# Replacements in a minibinder against an ECF sigma factor

The starting design was a 78-residue, three-helix minibinder that lay with its third helix against an RNA polymerase sigma-70 factor of the ECF subfamily, from Actinomycetes. Nothing was measured at the bench: all structures and effects on binding were computed.

Target sequence: MQTVPETPATARAPGSDPPTDAALLAGTRTDFGTVFDRHAPAIYRYCARRVGTEAVDDAVSDTFTIAYERRGRFDPAHSSALPWLYGIATNVLRRYRATEARHRKLIRLHGEPAADGTAERAVARADADTAVRALAGELDRISRRQRDVLYLFAAGLTYADIATALDIPIGTVMSRLNRARTRLRAALRERGITTLEGPA

Starting binder: MTLEEIIREAEEEYDEILEMIASGSKSNDELIKLMERIIERYVEKLREVSKDKDDEKFFRGIIVLWQFVDLMKMVSEK

Folding the sequences together gives this model.
Amino acid sequence: MQTVPETPATARAPGSDPPTDAALLAGTRTDFGTVFDRHAPAIYRYCARRVGTEAVDDAVSDTFTIAYERRGRFDPAHSSALPWLYGIATNVLRRYRATEARHRKLIRLHGEPAADGTAERAVARADADTAVRALAGELDRISRRQRDVLYLFAAGLTYADIATALDIPIGTVMSRLNRARTRLRAALRERGITTLEGPA
Amino acid sequence: MTLEEIIREAEEEYDEILEMIASGSKSNDELIKLMERIIERYVEKLREVSKDKDDEKFFRGIIVLWQFVDLMKMVSEK
């Protein structure tokens, strides 16, 4: 009866599991193409949200060019290169600060006075309209350093991954996120929206 | 519906709005109306799960709401 035991499972060729980012980054130029294919969509969305669709292709290209040049600096103890790539992208985006500021400025110059008023003048609806006004006000007050942390947090990075990406202490990440949370809670509370303050 | 599912749904709707902006398939007025309805539903869903003890994930949910508000403000200023 017993003729072919678990041979197929135990005899599987090397590489039957997908290669890790660390293995690919240590490998050939072709292997780096796989890292690009895996992570470019996430980096594209991050860059597009910050500098708009006109600059995004150059920002992504710069990010992956630098990543390739610096691939030997990647810490192979990390399970994913994505936080490391976000760090490179964030530094690349510093070169686009004028583009980011100009993009927001051009929108204001072509639009009507603060559309906030338009949304606020619509028929009042539940807490949603009030939350929109409170949050819009806070968006105008945050710093670039705080914005970097918030966008990376929104991208799904852990506190530790953000700290690694930005090369800052994890305590700094936590304090920046906590300050942002406190500001948002205060703005929502001022408008009577206690249900969106989150767990006490 | 779990907090995780609520957040993922909102993120998918955000990406759909970005595609509509890029394609030019909707006017700014249409985009604003769509985003207002998405935001309204999302706020109601967040309110329903506000007792969830996962403070970090709930804060992430508020950040997604914030990104929607930022996008709507940008569209409405055009």
């Amino acid at each position: 009866m017993q003729t072919v035991p678990e041979t197929p499972a135990t005899a599987r060729a090397p590489g039957s599991d997908p290669p890790t980012d660390a293995a690919l980054l240590a490998g050939t130029r072709t292997d780096f193409g796989t890292v690009f294919d895996r992570h470019a969509p996430a980096i594209y969305r991050y860059c597009a949200r910050r500098v708009g669709t006109e600059a995004v292709d150059d920002a992504v290209s710069d990010t992956f060019t630098i990543a390739y040049e610096r691939r030997g600096r990647f810490d192979p103890a990390h399970s994913s290169a994505l936080p490391w790539l976000y760090g490179i992208a964030t530094n690349v985006l510093r070169r686009y600060r004028a583009t980011e500021a100009r993009h927001r400025k051009l929108i204001r110059l072509h639009g009507e006075p603060a559309a906030d008023g338009t949304a606020e003048r619509a028929v009042a609806r539940a807490d949603a309209d009030t939350a929109v006004r409170a949050l819009a006000g806070e968006l105008d007050r945050i710093s670039r350093r705080q914005r970097d942390v918030l966008y990376l947090f929104a991208a799904g990075l852990t506190y530790a991954d953000i700290a690694t990406a930005l090369d800052i202490p994890i305590g700094t990440v936590m304090s920046r996120l906590n300050r942002a949370r406190t500001r948002l809670r205060a703005a929502l509370r001022e408008r009577g929206i206690t249900t969106l303050e989150g767990p006490a | 519906m779990t907090l995780e599912e609520i957040i993922r749904e909102a993120e998918e709707e955000y990406d759909e709005i970005l595609e509509m902006i890029a394609s030019g398939s909707k006017s700014n007025d249409e985009l604003i109306k769509l985003m207002e309805r998405i935001i309204e539903r999302y706020v109601e869903k967040l309110r329903e799960v506000s007792k969830d003890k996962d403070d970090e994930k709930f804060f992430r949910g508020i950040i997604v709401l914030w990104q929607f508000v930022d996008l709507m403000k940008m569209v409405s200023e055009k």

Along helix 3, binder Phe59 and Ile63 gathered around target Leu150, Phe153 and Ala154, while binder Trp66 rested against target Leu135, Leu139, Ile142 and Leu150. Salt bridges flanked this hydrophobic stretch, including binder Asp15 to target Arg49 and binder Lys73 to target Asp140. Each variant was built from the best design so far, the incumbent, and compared with it.

## D15I

In this model, D15I appeared to leave the binder no better or worse at binding the target. On helix 1, Asp15 had paired with target Arg49, whereas isoleucine leaned on target Arg45. Binder Arg60 also lost its hydrogen bond to the backbone of target Phe153. The new packing may have offset these polar losses, and the starting design remained the incumbent.

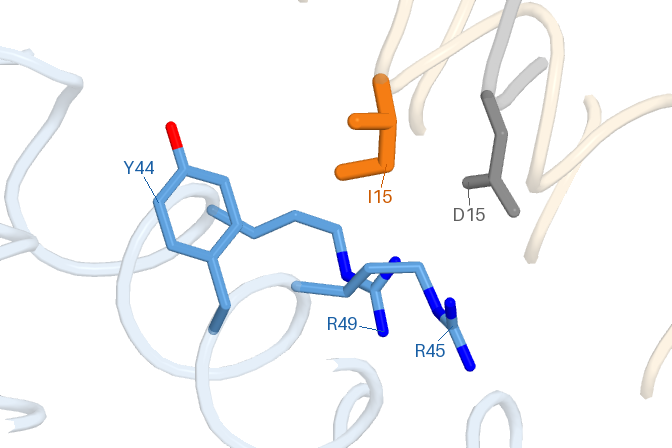
D15I, with the old side chain in gray, the new one in orange, and target Tyr44, Arg45 and Arg49 in blue. Dashes in these pictures mark polar contacts in a single prediction; only those that persist from model to model count as bonds in the text.

## S50R

When S50R was examined, predicted binding was unaffected. Binder Ser50, in the loop before helix 3, had only grazed the target's C-terminal tail, and arginine found no lasting partner for its charge. The binder shifted, and its Glu36 lost a salt bridge to target Arg125 without evident cost. The replacement was not kept.

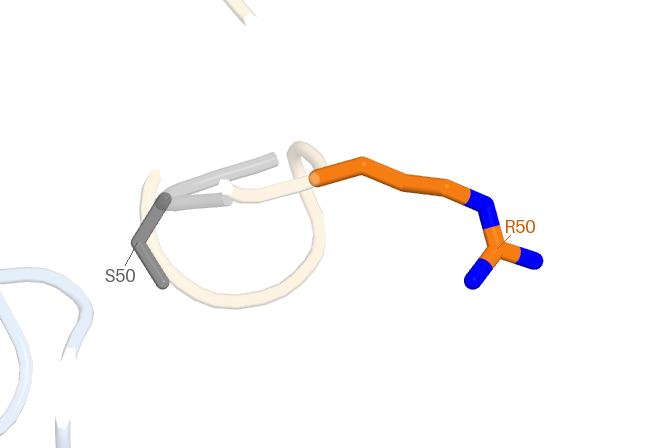
S50R, with the old binder laid onto the new pose and no target residue near enough to draw.

## F59L

The F59L variant was set against the incumbent, and its modelled binding was judged worse. On helix 3, Phe59 had lain against target Leu150, Phe153 and Arg181. The variant could not be placed reliably, so its contacts were uncertain, but the smaller leucine plausibly covered less of this patch. Phenylalanine stayed.

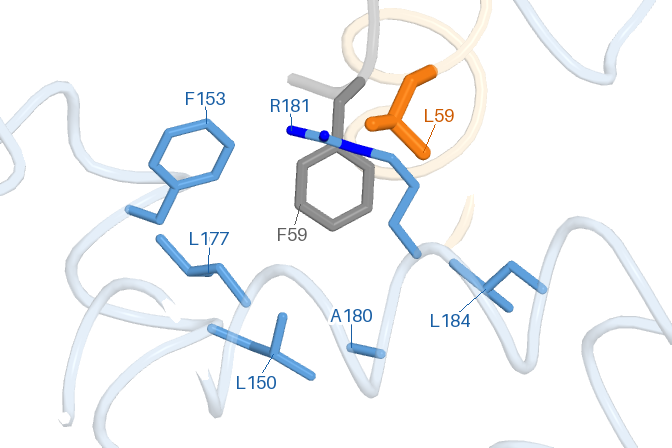
F59L laid onto the earlier design's pose, with target Leu150, Phe153, Leu177, Ala180, Arg181 and Leu184.

## E77Q

Relative to the incumbent, E77Q probably bound the same, according to the prediction. Binder Glu77, at the end of helix 3, had only brushed target Arg108 and Ala115, and glutamine made no persistent contact. The charge seemed to contribute little, and the incumbent stood.

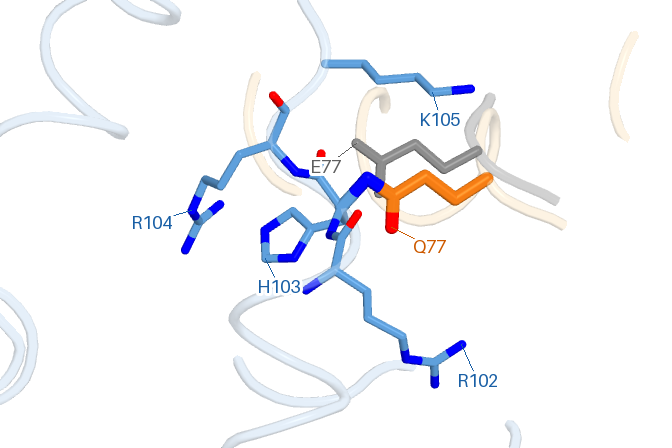
E77Q near target Arg102, His103, Arg104 and Lys105, with the old binder laid onto the new pose.

## K73N

On this prediction, K73N made binding stronger. Lys73 on helix 3 had formed a salt bridge with target Asp140. The shorter, neutral asparagine instead nestled against Arg104 and Ile107 in a target loop. The binder moved, its Glu40 pairing with target Arg125 and its Glu36 reaching target Leu109. The new seating apparently outweighed the lost ion pair, and K73N became the incumbent.

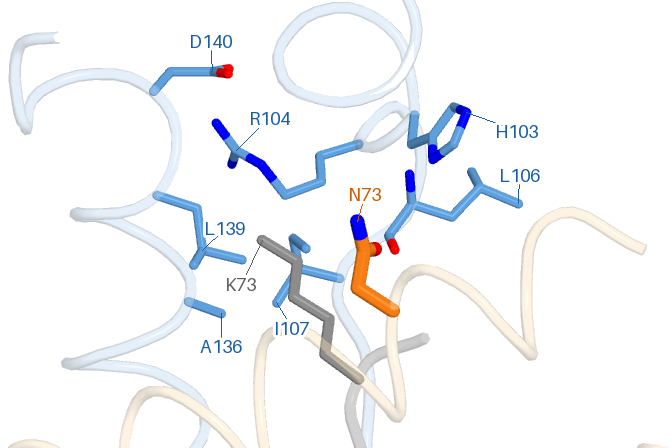
K73N with nearby target residues, including Arg104, Ile107 and Asp140.

## V69F

V69F appeared in the model to leave the binder worse at binding. Val69 on helix 3 had fitted against target Val132, Leu135 and Ala136, but phenylalanine lay over target Ala128, Asp129 and Val132. The pose changed, and although helix 3 gained some contacts, helix 1 lost packing against target Arg49 and Thr53. The ring was probably too bulky for the valine's site, and it was dropped.

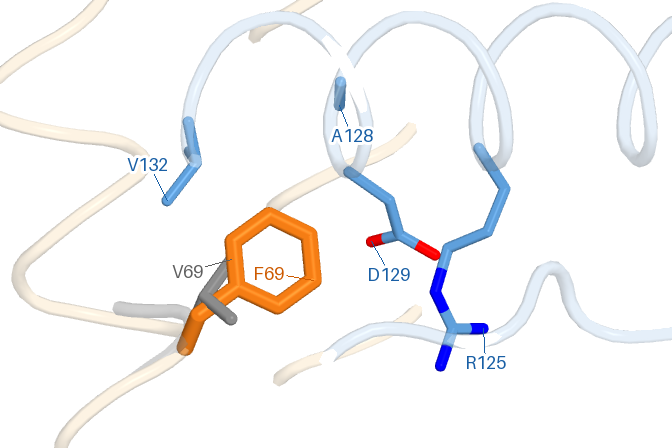
V69F with target Arg125, Ala128, Asp129 and Val132, the old binder superposed on the new pose.

## R47V/K53P/V64I/L71Y

R47V/K53P/V64I/L71Y was examined as a set, and it enhanced predicted binding. On helix 2, Val47 gave up the arginine's salt bridge to target Asp127 and only skimmed target Ile193. In the binder's loop, Lys53 had hardly reached the target, whereas Pro53 sat against target Arg181, Leu184, Arg185 and Leu188, with a hydrogen bond from its backbone to that Arg181.

On helix 3, two previously unengaged positions made contact through larger side chains: Ile64 with target Ala154, and Tyr71 with target Gly52. The binder also shifted, and its Glu11 paired with target Arg49. Broader nonpolar contact may explain the gain, though no single replacement could be credited. All four were carried forward.

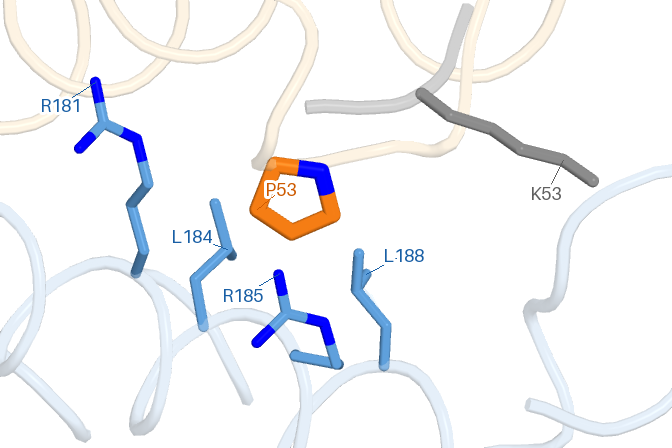
K53P with target Arg181, Leu184, Arg185 and Leu188, the old binder superposed on the new pose.

## I63A

The I63A variant was compared with the incumbent, and its computed binding was judged better. Ile63 on helix 3 had touched target Leu150, Tyr151 and Ala154, and alanine kept the leucine and alanine contacts. Meanwhile, binder Trp66 reached target Ala180 and binder Val69 reached target Ala136. A lone methyl group may have let the helix settle more snugly than the branched side chain allowed. I63A was adopted.

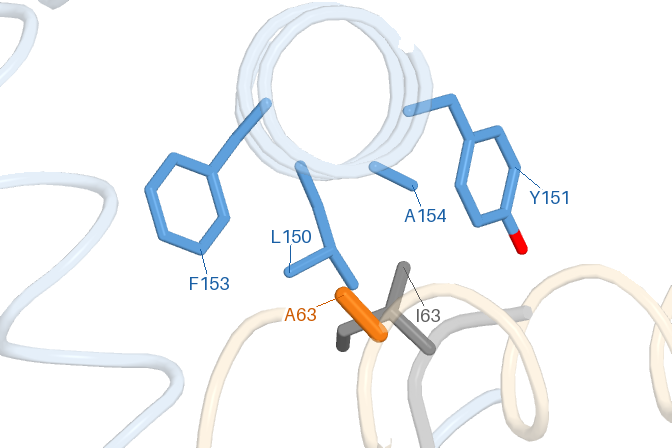
I63A with target Leu150, Tyr151, Phe153 and Ala154.

## Q67R

Relative to the incumbent, Q67R was predicted to bind far worse. Gln67 on helix 3 had rested on target Tyr151. Arginine instead hydrogen-bonded to the backbone of target Ala48 and pressed against target Arg49. The binder moved, and its Glu11 and Tyr14 lost their polar links to that arginine. A long, positive side chain beside the target's own positive charge likely disturbed the hold of helix 1. Glutamine was retained.

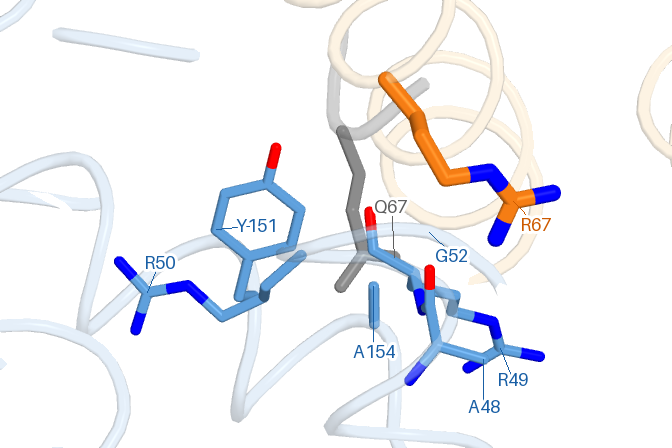
Q67R with surrounding target residues, including Ala48, Arg49 and Tyr151.

## L18F

On this prediction, L18F made binding no different. Leu18 on helix 1 had touched target Ala48 and Arg49, while phenylalanine touched target Ala48 and Thr53. The larger side chain seemed merely to trade one surface contact for another, and it was not kept.

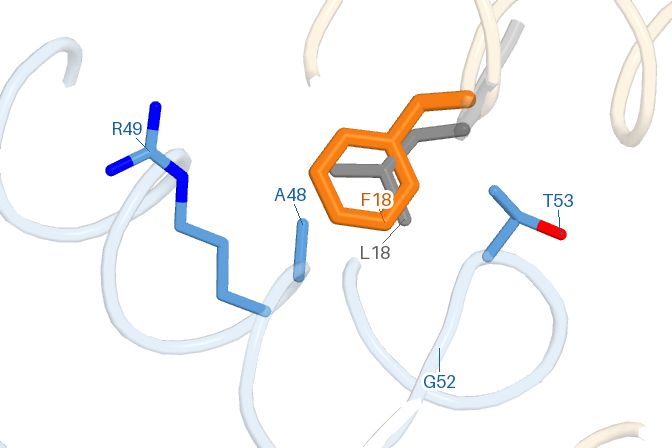
L18F with target Ala48, Arg49, Gly52 and Thr53.

## K51E/E56D/Q67H/E77R

In this model, K51E/E56D/Q67H/E77R appeared to leave the binder worse at binding. In the loop, Glu51 lost the lysine's faint contact with target Leu196 and Glu197. On helix 3, Asp56 preserved the glutamate's links to target Tyr159 and Arg181 and added target Phe153. Binder His67 kept target Tyr151 and added target Arg49, while binder position 77 moved from target Lys105 to His103. These contacts did not explain the decline, and no one replacement could be blamed. The set was discarded.

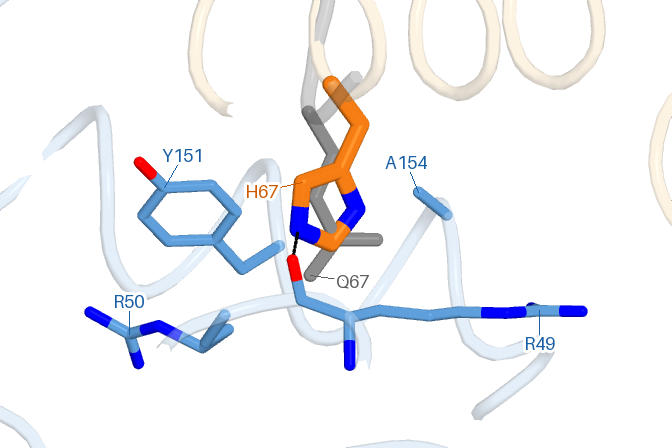
Q67H with target Arg49, Arg50, Tyr151 and Ala154.

## F59L on the I63A incumbent

F59L was examined in the newer background, and it greatly diminished predicted binding. Binder Phe59 now occupied a pocket formed by target Leu150, Phe153, Leu177, Ala180, Arg181 and Leu184. Of these, leucine reached only Phe153 and Arg181, and binder Pro53 lost its backbone hydrogen bond as well. Both attempts suggested that the pocket needed the breadth of the ring, so Phe59 stayed.

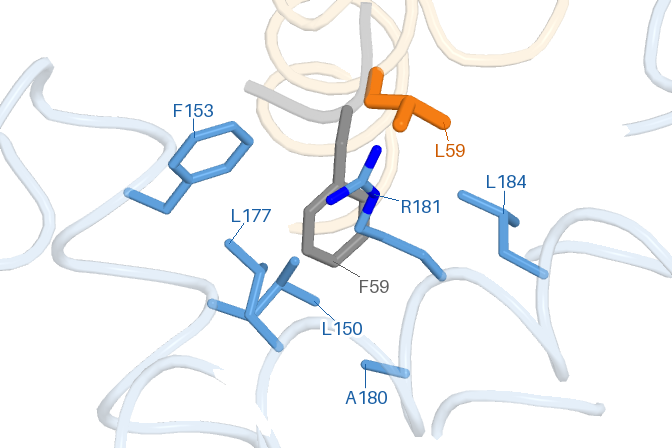
F59L with target Leu150, Phe153, Leu177, Ala180, Arg181 and Leu184.

## E77L

The E77L variant was weighed against the incumbent, and its modelled binding was judged equivalent. Binder Glu77 had by now come to rest on target Lys105, and leucine lay against target Arg104 instead. These flexible, charged neighbors probably offered a hydrophobic group little burial. The incumbent was unchanged.

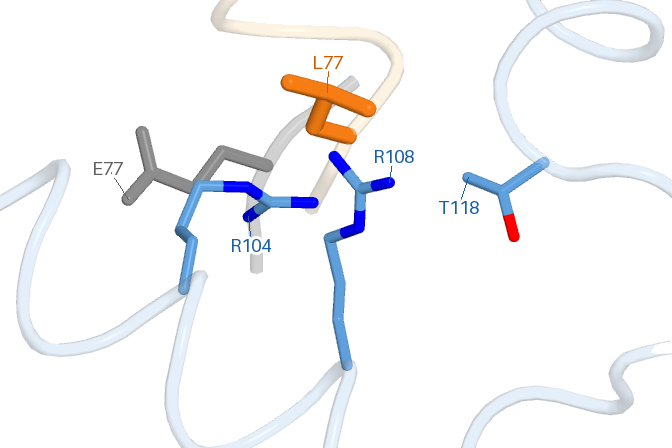
E77L with target Arg104, Arg108 and Thr118, the old binder laid onto the new pose.

## E77Y

Relative to the incumbent, E77Y was expected to bind about the same. Tyrosine exchanged the glutamate's contact with target Lys105 for target Arg104 and Arg108. Aromatic rings can stack against arginine, but this end of the helix seemed indifferent to each chemistry tried on its own. Glu77 remained.

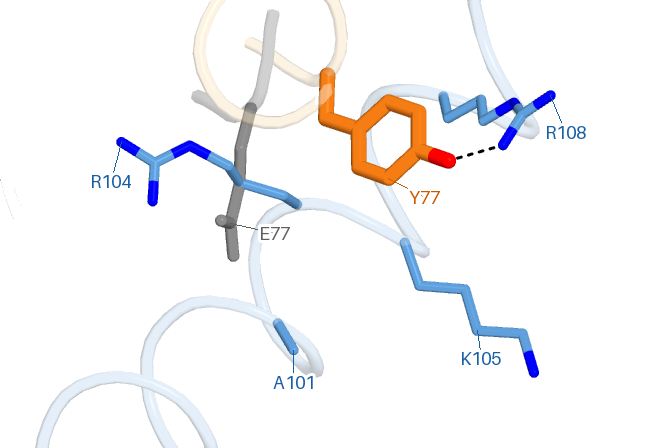
E77Y with target Ala101, Arg104, Lys105 and Arg108.

## S76E

On this prediction, S76E left binding unchanged. Neither serine nor glutamate at this position late in helix 3 held a contact with the target, so the added charge apparently went unused despite the basic target loop nearby. The replacement was set aside.

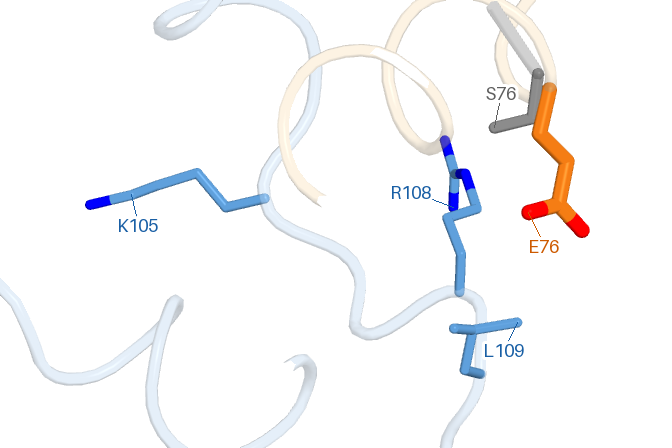
S76E with target Lys105, Arg108 and Leu109.

## E11N/Y14F

In this model, E11N/Y14F appeared to leave the binder better at binding. Both helix 1 positions faced target Arg49. Binder Glu11 had formed a salt bridge with it, whereas Asn11 hydrogen-bonded to it through both backbone and side chain. Binder Phe14 kept the ring contact but lost the tyrosine's hydrogen bond to the arginine's backbone, and binder Tyr71 joined in against the same residue. Neutral polar groups and aromatic rings may have enclosed the arginine more favorably, although the two replacements were not tested separately. Both were kept.

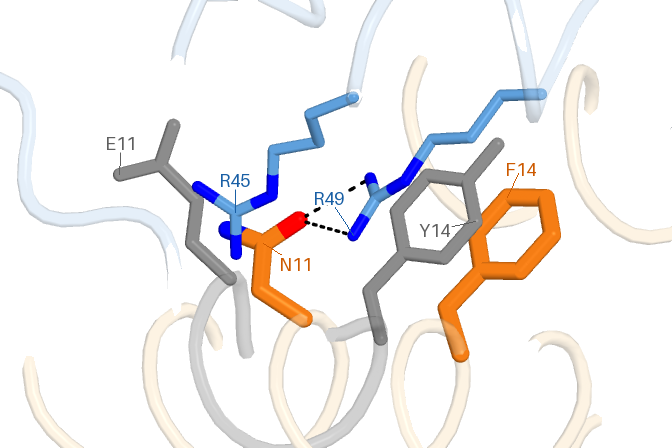
E11N/Y14F with target Arg45 and Arg49.

## The final design

The best design overall carried E11N/Y14F/R47V/K53P/I63A/V64I/L71Y/K73N. It was predicted to bind far better than the starting design, and its interface was modelled with confidence.

Final binder: MTLEEIIREANEEFDEILEMIASGSKSNDELIKLMERIIERYVEKLVEVSKDPDDEKFFRGIAILWQFVDYMNMVSEK

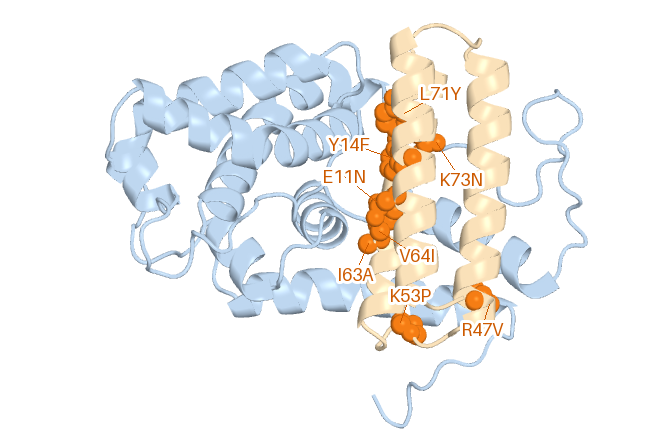
The final complex, with the target in pale blue, the binder in pale orange and the side chains that differ from the start as orange spheres.

## What this target wants from a binder

The predictions favored a helix that set two large aromatic side chains into the target's hydrophobic surface: binder Phe59 among target Leu150, Phe153, Leu177 and Leu184, and binder Trp66 among target Leu135, Leu139 and Ile142. The case for Trp66 rested on contacts alone, since it was never replaced. Beside these anchors, compact residues fared better, with alanine preferred to isoleucine at binder position 63 and valine to phenylalanine at 69.

Around that core, the predictions favored a short, neutral Asn73 on the binder, facing the target loop at Ile107. As groups, they also favored the set that included binder Pro53, Ile64 and Tyr71, and the binder's Asn11/Phe14 pair around target Arg49. Salt bridges were not always worth preserving, since those at binder positions 11, 47 and 73 were given up in improved variants.

The changes to avoid, on these predictions, were shrinking binder Phe59 to leucine, placing a bulky ring at 69, and putting arginine at 67, where glutamine sat between target Arg49 and Tyr151. The single replacements tried at binder positions 15, 18, 50, 76 and 77 made little computed difference.